Target, apolipoprotein D from Pectinidae (possibly a single domain): MTGPLQVLLLLGTASLLQASCPTIPIIADFDINRYAGTWYESERFDNPFEWYTRCVSDTYITREDGSYTVLYNRIGTWTGSNRTTEGTLDLFDDVHPGQFRASFAGWLPSGNYYVIDTDYDNYSIVYSCSDVYGFTHVELAWIMSRERNGVTRRQRSKLYSRLSSLGIDTTQFIESDQTGCDA

Starting design, a 67-residue minibinder: EKSLPQKLQEDSIFIFTAYDDIQKGREDESDPEYVAIAAKLNDDDMRKLFEIVVKLMVLYKAEKKAQ

The predicted pose of the binder on its target:
């Protein structure tokens, strides 16, 4: 098996030729109060922050400045324990509503946290794009639902089409495990 | 299929978990071996570790897809 460091070196040099993170459309009338509350994770791009988790949800608590306190809740499948991490979503400015800088831990880099589409009552699409070591960028995406059982199949197809039209590769989605969430 | 070899994924998340437990005064809820490792790390180390793990995950998936 080729070692991870050798693969990293090869792909790292190729990544210098890739375009920067794409420009994401804004939601001009984003309503911070309608978006608040709990969103259950339906699907995500795989990432190390969420390995070995189930029952993932985010609870958004409004602050007066148009920002949020966010409670990232999950069950760690290794221990079966409930875990909560508090973070913040700080608005970049008042002309890009729904676009935030996320911070969840002192050691974790802050990142872009863009709500790119939502109907407030059923679904939300969240997108993030980060540059790693200046050689590549890493895209993350989430489909969130007000219901733990997720969005409908028809809605999922619409959301996938929207993401594809933005150049976001929906084959990277994995289903989030929302089973057994009541202790 | 795992995003990385299983042992690397497990070591990564257990170190992240142990570091968080130390910061919150809950180190007795994590495996002592990982607590001992995490106790020697600082925020810069953790950030670098996380970024390396993300990059390896991207490369590992690209290798699996191409082959």
């Amino acid at each position: 098996m080729t070692g991870p460091l050798q693969v990293l070196l090869l792909l790292g040099t190729a990544s210098l030729l890739q375009a920067s993170c794409p420009t994401i459309p804004i939601i001009a009338d984003f309503d911070i109060n309608r978006y608040a509350g709990t969103w259950y994770e339906s699907e995500r791009f795989d990432n190390p922050f969420e390995w070995y988790t189930r029952c993932v949800s985010d609870t958004y608590i409004t602050r007066e400045d148009g920002s949020y306190t966010v409670l990232y809740n999950r069950i760690g499948t290794w221990t079966g324990s409930n875990r909560t991490t508090e973070g913040t979503l700080d608005l970049f400015d008042d002309v890009h509503p729904g676009q935030f800088r996320a911070s969840f831990a002192g050691w974790l880099p802050s990142g872009n946290y863009y709500v790119i589409d939502t109907d407030y009552d059923n679904y939300s699409i969240v997108y993030s794009c980060s540059d790693v070591y200046g050689f590549t960028h890493v895209e993350l995406a989430w489909i969130m639902s007000r219901e733990r059982n997720g969005v409908t199949r028809r809605q999922r197809s619409k959301l996938y089409s929207r993401l594809s039209s933005l150049g976001i590769d929906t084959t990277q989605f994995i289903e989030s495990d929302q089973t057994g969430c009541d202790a | 299929e795992k995003s990385l070899p299983q042992k690397l994924q497990e070591d990564s998340i257990f170190i992240f978990t142990a570091y968080d437990d130390i910061q919150k005064g809950r180190e007795d809820e994590s495996d002592p071996e990982y607590v001992a490792i995490a106790a020697k790390l600082n925020d810069d180390d953790m950030r670098k570790l996380f970024e390396i793990v993300v990059k390896l995950m991207v490369l590992y998936k690209a290798e699996k897809k191409a082959q």

The target site is rich in loops and aromatic side chains. Binder helix 1 lies against target Trp51, Tyr52 and Trp78, helix 3 covers target Pro48, Phe49 and Leu108, and both helices meet target Trp107. Salt bridges join binder Asp21 to target Arg83 and binder Lys61 to target Asp46.

All structures here are computed, and every outcome is a prediction from a modeled interface rather than a measurement. Each variant changes the binder and is compared with the reference, the best design up to that point.

## Variant 1: Leu56 and Leu59

L56D+L59Y is predicted to be deleterious. Neither helix 3 position holds a lasting contact with the target, before or after. The binder nevertheless shifts, and its Val53 leaves target Trp51. Replacing two leucines may disturb the binder's own packing, but direct contacts do not explain the result.

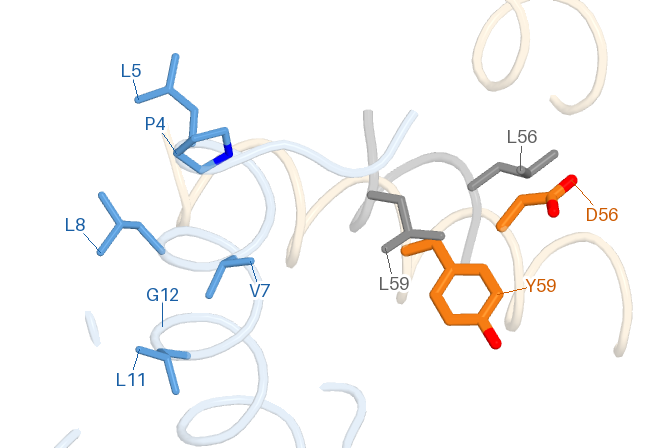
Binder L56D+L59Y with target residues including Leu5, Val7 and Leu8; old side chains are gray, new ones orange and target residues blue. Only one of the repeated predictions is pictured each time, with dashes for its possible hydrogen bonds; the description keeps to bonds found in a majority of the models.

## Variant 2: Ala36 and Arg47

A36R+R47K is predicted to be neutral, so the reference stands. Binder Lys47 still rests on target Trp107 but lacks the arginine's hydrogen bonds to the backbone of target Gly106 and Trp107. Position 36, in binder helix 2, stays out of the interface. A new salt bridge from binder Asp20 to target Arg83 may offset the loss.

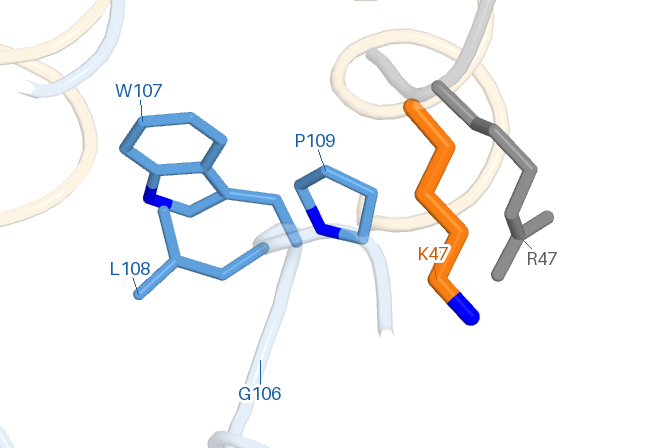
Binder R47K beside target Gly106, Trp107, Leu108 and Pro109.

## Variant 3: Arg26 and Arg47

For R26Q+R47K, the prediction is neutral. Glutamine in the binder loop removes a positive charge near target Arg83, while binder Lys47 gives up the backbone hydrogen bonds and moves from target Trp107 to Pro109. The effects could cancel, or both could be small. The variant is not kept.

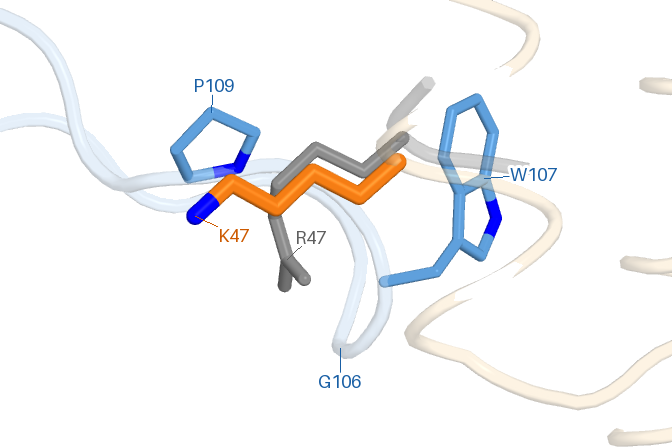
Binder R47K with target Gly106, Trp107 and Pro109.

## Variant 4: Arg47 and Lys55

R47K+K55I makes no appreciable predicted difference. Binder Lys47 again loses the backbone hydrogen bonds. Binder Ile55 settles against target Tyr133, whereas the lysine only grazed target Val132 and Phe135. As the binder shifts, helix 1 gains contacts with target Pro48 and Tyr52, but binder Phe50 and Val53 lose target Trp107 and Trp51, respectively. The trade appears even, and the reference remains.

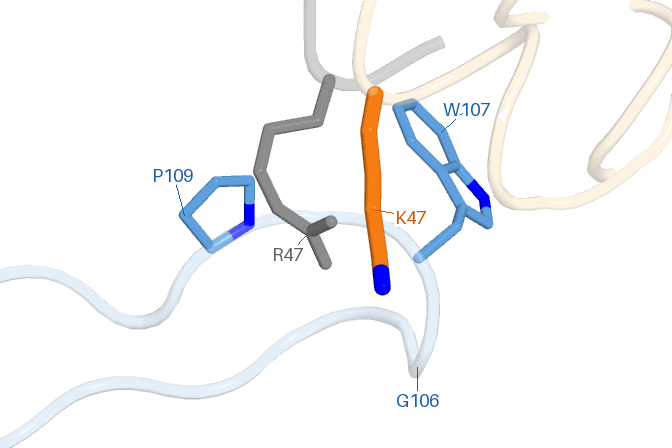
Target Gly106, Trp107 and Pro109 around binder R47K.

## Variant 5: Glu10 and Asp21

E10R+D21H is predicted to be deleterious. In a shifted pose, binder position 10 moves from target Tyr52 to Trp78, and binder His21 offers nothing in place of the salt bridge to target Arg83. Losing that charge pair is a plausible cost, although the two changes are not tested separately.

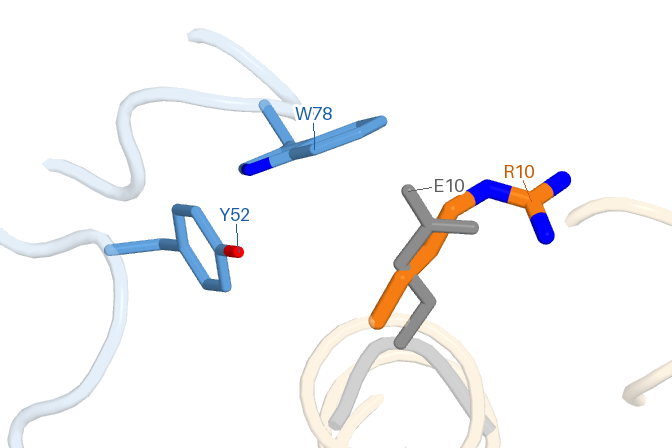
Binder E10R with target Tyr52 and Trp78.

## Variant 6: Phe14 and Leu56

The prediction for F14D+L56H is strongly deleterious. The variant cannot be placed reliably on the target, so its contacts are unknown. In the reference, binder Phe14 lies against target Trp78, while binder Leu56 has no persistent target partner. A small, charged aspartate is probably a poor substitute for a ring against tryptophan.

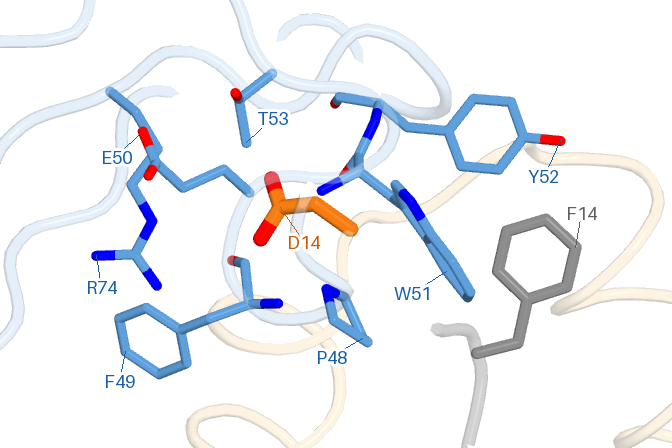
Binder F14D, overlaid on the reference pose, with target residues including Phe49, Trp51 and Tyr52.

## Variant 7: Asp21 and Lys61

D21E+K61H is predicted to be strongly deleterious, and no dependable pose emerges. The changes affect the partners of both target Arg83 and target Asp46. Glutamate keeps the charge but alters its reach, and histidine is shorter than lysine and mostly uncharged. Disturbing both salt bridges together may leave the binder poorly oriented.

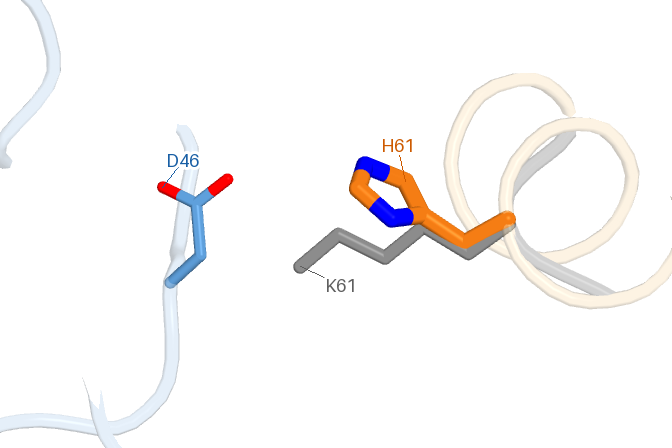
Binder K61H, overlaid on the reference pose, with target Asp46.

## Variant 8: Phe14 and Phe50

F14D+F50V has a strongly deleterious predicted effect. The binder moves, and its Asp14 fails to hold target Trp78. Binder Phe50 spanned target Pro48, Phe49, Trp107 and Leu108, of which valine reaches only Trp107. Taking a large ring from each contacting helix likely strips away too much nonpolar surface.

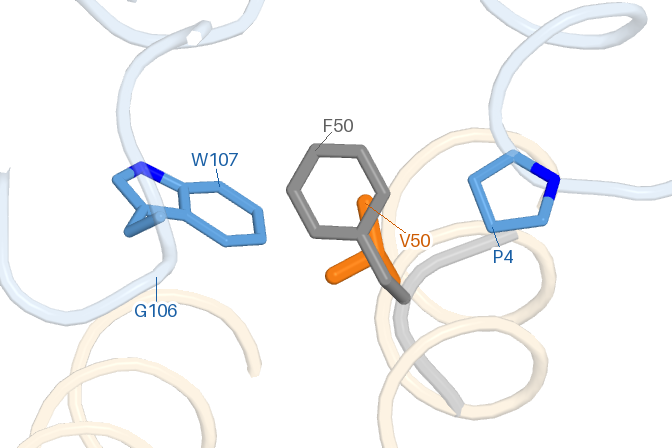
Binder F50V, with the old binder overlaid on the new pose, and target Pro4, Gly106 and Trp107.

## Variant 9: Gln9 and Ile13

Q9L+I13V is predicted to be beneficial and becomes the reference. Both binder positions exchange target Tyr52 for Pro48, and Leu9 retains target Trp51. Leucine plausibly suits these nonpolar rings better than glutamine does.

The binder also repositions: its Glu10 hydrogen-bonds to target Tyr52, its Phe14 reaches that same ring, and its Phe16 meets target Phe49. Binder Phe50 and Val53 give up some packing. The gain may come from this new seating of helix 1 and cannot be assigned to either change alone.

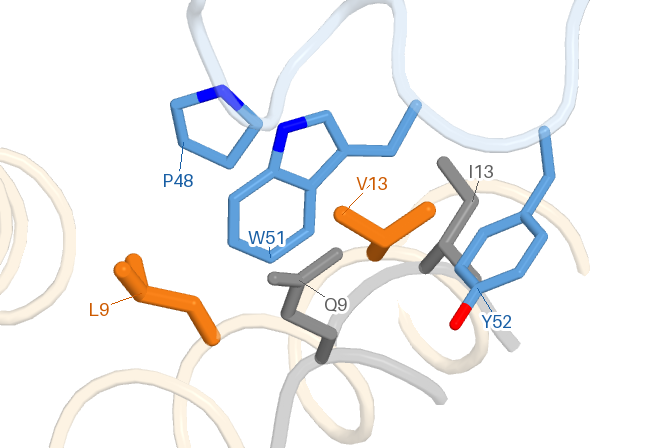
Binder Q9L+I13V with target Pro48, Trp51 and Tyr52.

## Variant 10: Gln6 and Arg47

Q6E+R47K comes out neutral in the prediction and is set aside. Binder position 6 touches target Trp51 as either amide or acid. Binder Lys47 keeps the packing against target Trp107 without the backbone hydrogen bond, suggesting that this bond is dispensable when a long, positive side chain remains.

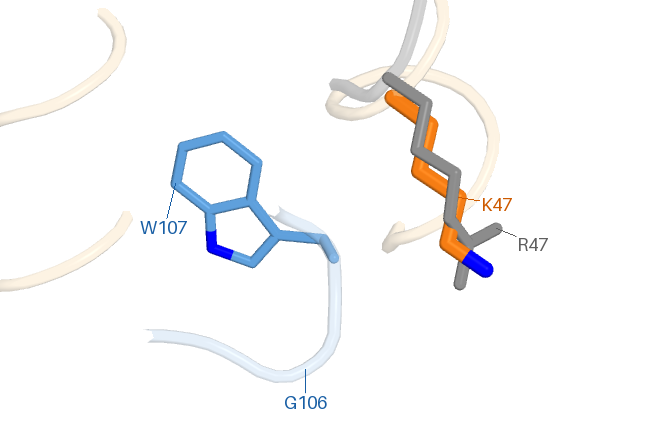
Binder R47K next to target Gly106 and Trp107.

## Variant 11: Arg26 and Lys55

With R26Q+K55G, the predicted effect is beneficial, and both changes carry forward. Binder Gln26 removes the like charge near target Arg83. Binder Lys55 had no stable target partner, but Gly55 forms a backbone hydrogen bond to target Tyr133. Glycine usually costs helix stability, yet here it may let the tyrosine approach. R26Q was neutral alongside R47K, so its share of the gain is uncertain.

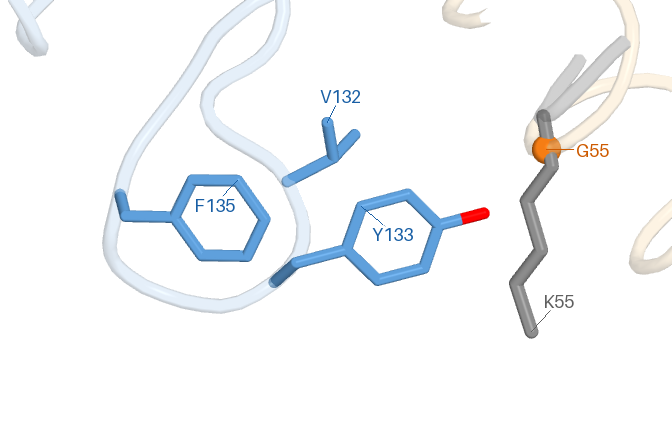
Binder K55G with target Val132, Tyr133 and Phe135.

## Variant 12: Thr17 and Arg47

T17K+R47Q is predicted to be strongly deleterious. Binder Lys17 keeps threonine's contact with target Trp78 but brings a positive charge against target Arg83. Binder Gln47 loses both packing and hydrogen bonding with target Trp107, and the bond from binder Gly55 to target Tyr133 disappears. Repulsion and lost contacts probably both contribute.

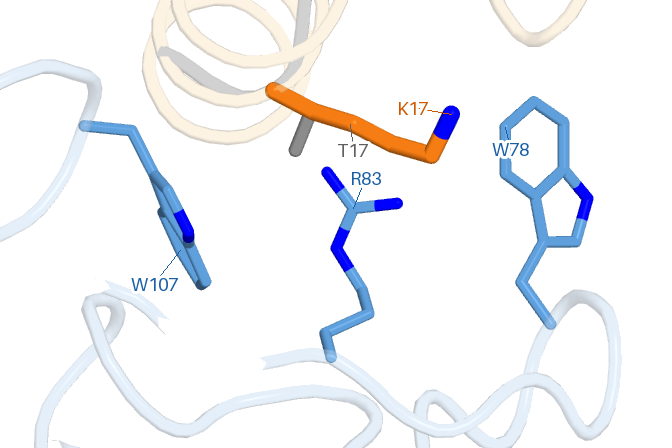
Binder T17K, with the old binder overlaid on the new pose, and target Trp78, Arg83 and Trp107.

## Variant 13: Thr17 and Lys61

For T17Q+K61Y, the predicted outcome is strongly deleterious. Binder position 17 turns from target Trp78 to Arg83. Binder Tyr61 replaces lysine's hydrogen bond to target Gln172 with packing and hydrogen bonds at target Asp46. Meanwhile, binder Phe16 loses target Phe49, and binder Tyr19 and Asp43 lose target Trp107. The new polar contacts apparently cannot make up for the lost aromatic packing.

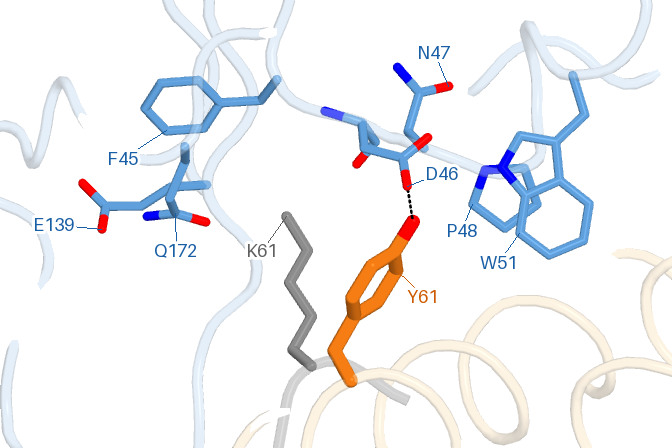
Binder K61Y with target residues including Asp46, Glu139 and Gln172.

## Variant 14: Phe16 and Asp28

F16M+D28K is predicted to be beneficial, making it the new reference. Binder Met16 keeps target Trp107 but releases target Phe49, which binder Val13 now contacts. Binder loop position 28 has no regular target partner in either form. Elsewhere, binder Lys2 gains a hydrogen bond to target Tyr52, while binder Glu10 and Lys24 lose target Trp51 and Thr84, respectively. Flexible methionine may let helix 1 fit better, though an effect of the charge reversal cannot be excluded.

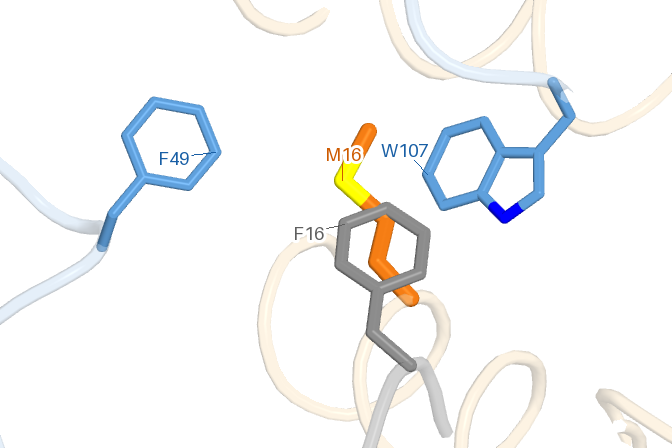
Binder F16M with target Phe49 and Trp107.

## Variant 15: Met16 and Met57

M16F+M57Q is deleterious in the prediction. Restoring binder Phe16 recovers its contact with target Phe49. Binder Met57 covered target Pro48 and Phe49, whereas glutamine keeps only Pro48. A polar amide probably suits this hydrophobic patch less well, but the reversion at 16 may share the cost.

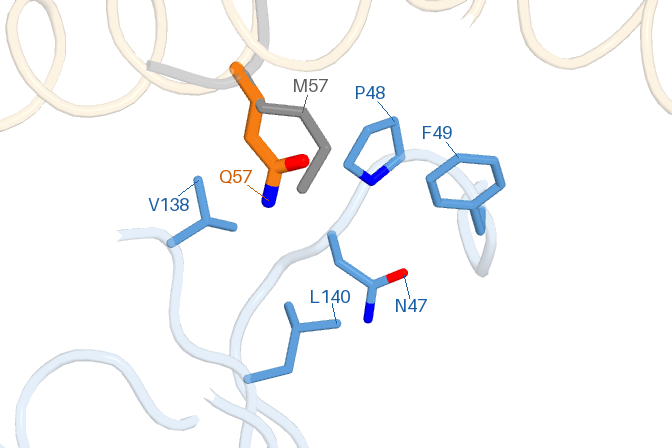
Binder M57Q with target residues including Pro48, Phe49 and Val138.

## Variant 16: Phe14 and Met46

F14V+M46V is predicted to be deleterious. Binder Val14 reaches neither target Tyr52 nor Trp78, both of which phenylalanine touched, while binder position 46 stays on target Trp107. Added packing elsewhere on helix 1 does not rescue the variant. Position 14 seems to need size as well as hydrophobicity, although valine's weak helix propensity could matter at both sites.

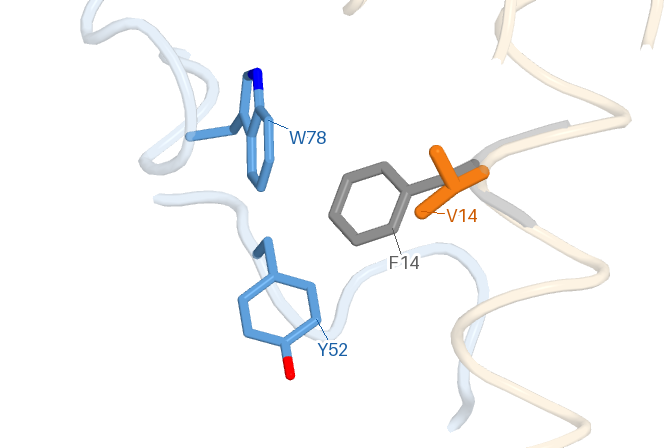
Binder F14V with target Tyr52 and Trp78.

## Variant 17: Val13 and Asp43

V13A+D43E has a deleterious predicted effect. Binder Ala13 retains target Pro48 but falls short of Phe49. Binder Glu43 lies against target Trp107 as aspartate did, but binder Arg47 loses its hydrogen bond to that residue's backbone. Despite some new contacts elsewhere, thinner packing at position 13 is a plausible cause.

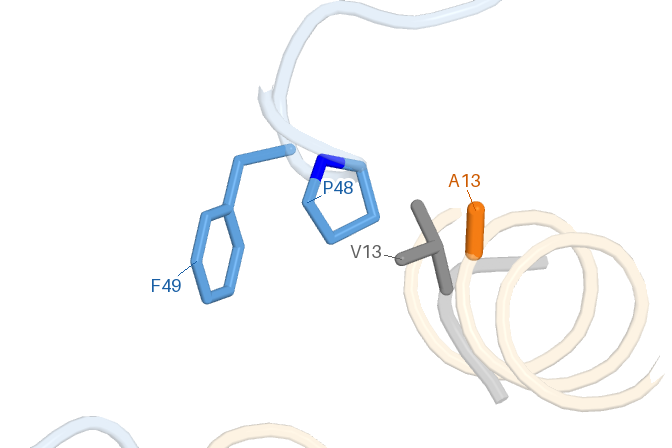
Binder V13A with target Pro48 and Phe49.

## The resulting design

The best design is variant 14, which carries Q9L+I13V+F16M+R26Q+D28K+K55G: EKSLPQKLLEDSVFIMTAYDDIQKGQEKESDPEYVAIAAKLNDDDMRKLFEIVVGLMVLYKAEKKAQ

It is predicted to be far better than the starting design, and its interface is modeled with confidence.

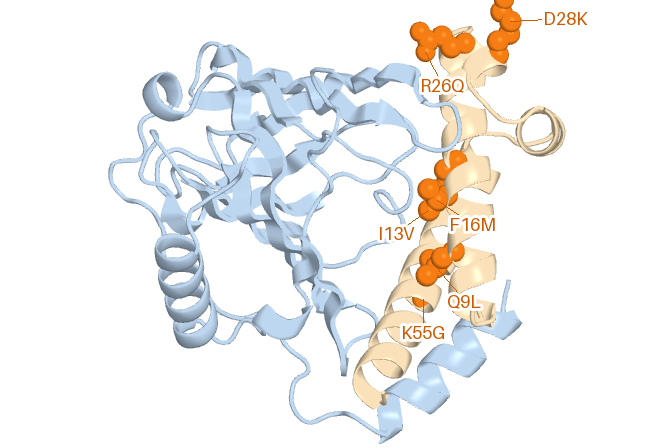
The final complex, with the target pale blue, the binder pale orange and side chains that differ from the start as orange spheres.

## What the target wants

The predictions favor nonpolar coverage of target Pro48, Phe49 and Trp51, supplied by binder Leu9, Val13, Phe50 and Met57. They also favor a large ring at binder position 14 against target Tyr52 and Trp78. Target Trp107 is surrounded by binder Met16, Tyr19, Asp43, Met46 and Arg47, with lysine apparently tolerated at 47.

Around this core, the favored design keeps binder Asp21 paired with target Arg83 and has an uncharged residue at 26. Binder Gly55 hydrogen-bonds to target Tyr133, and binder Lys61 to the backbone of target Glu139.

Because every change was paired with another, preferences at single positions remain inferences. The predictions argue against shrinking binder Val13, Phe14 or Phe50, making position 57 polar, or placing positive charge near target Arg83. They also suggest caution in replacing binder Thr17, Asp21 or Lys61, or the leucines at 56 and 59, which may support the fold.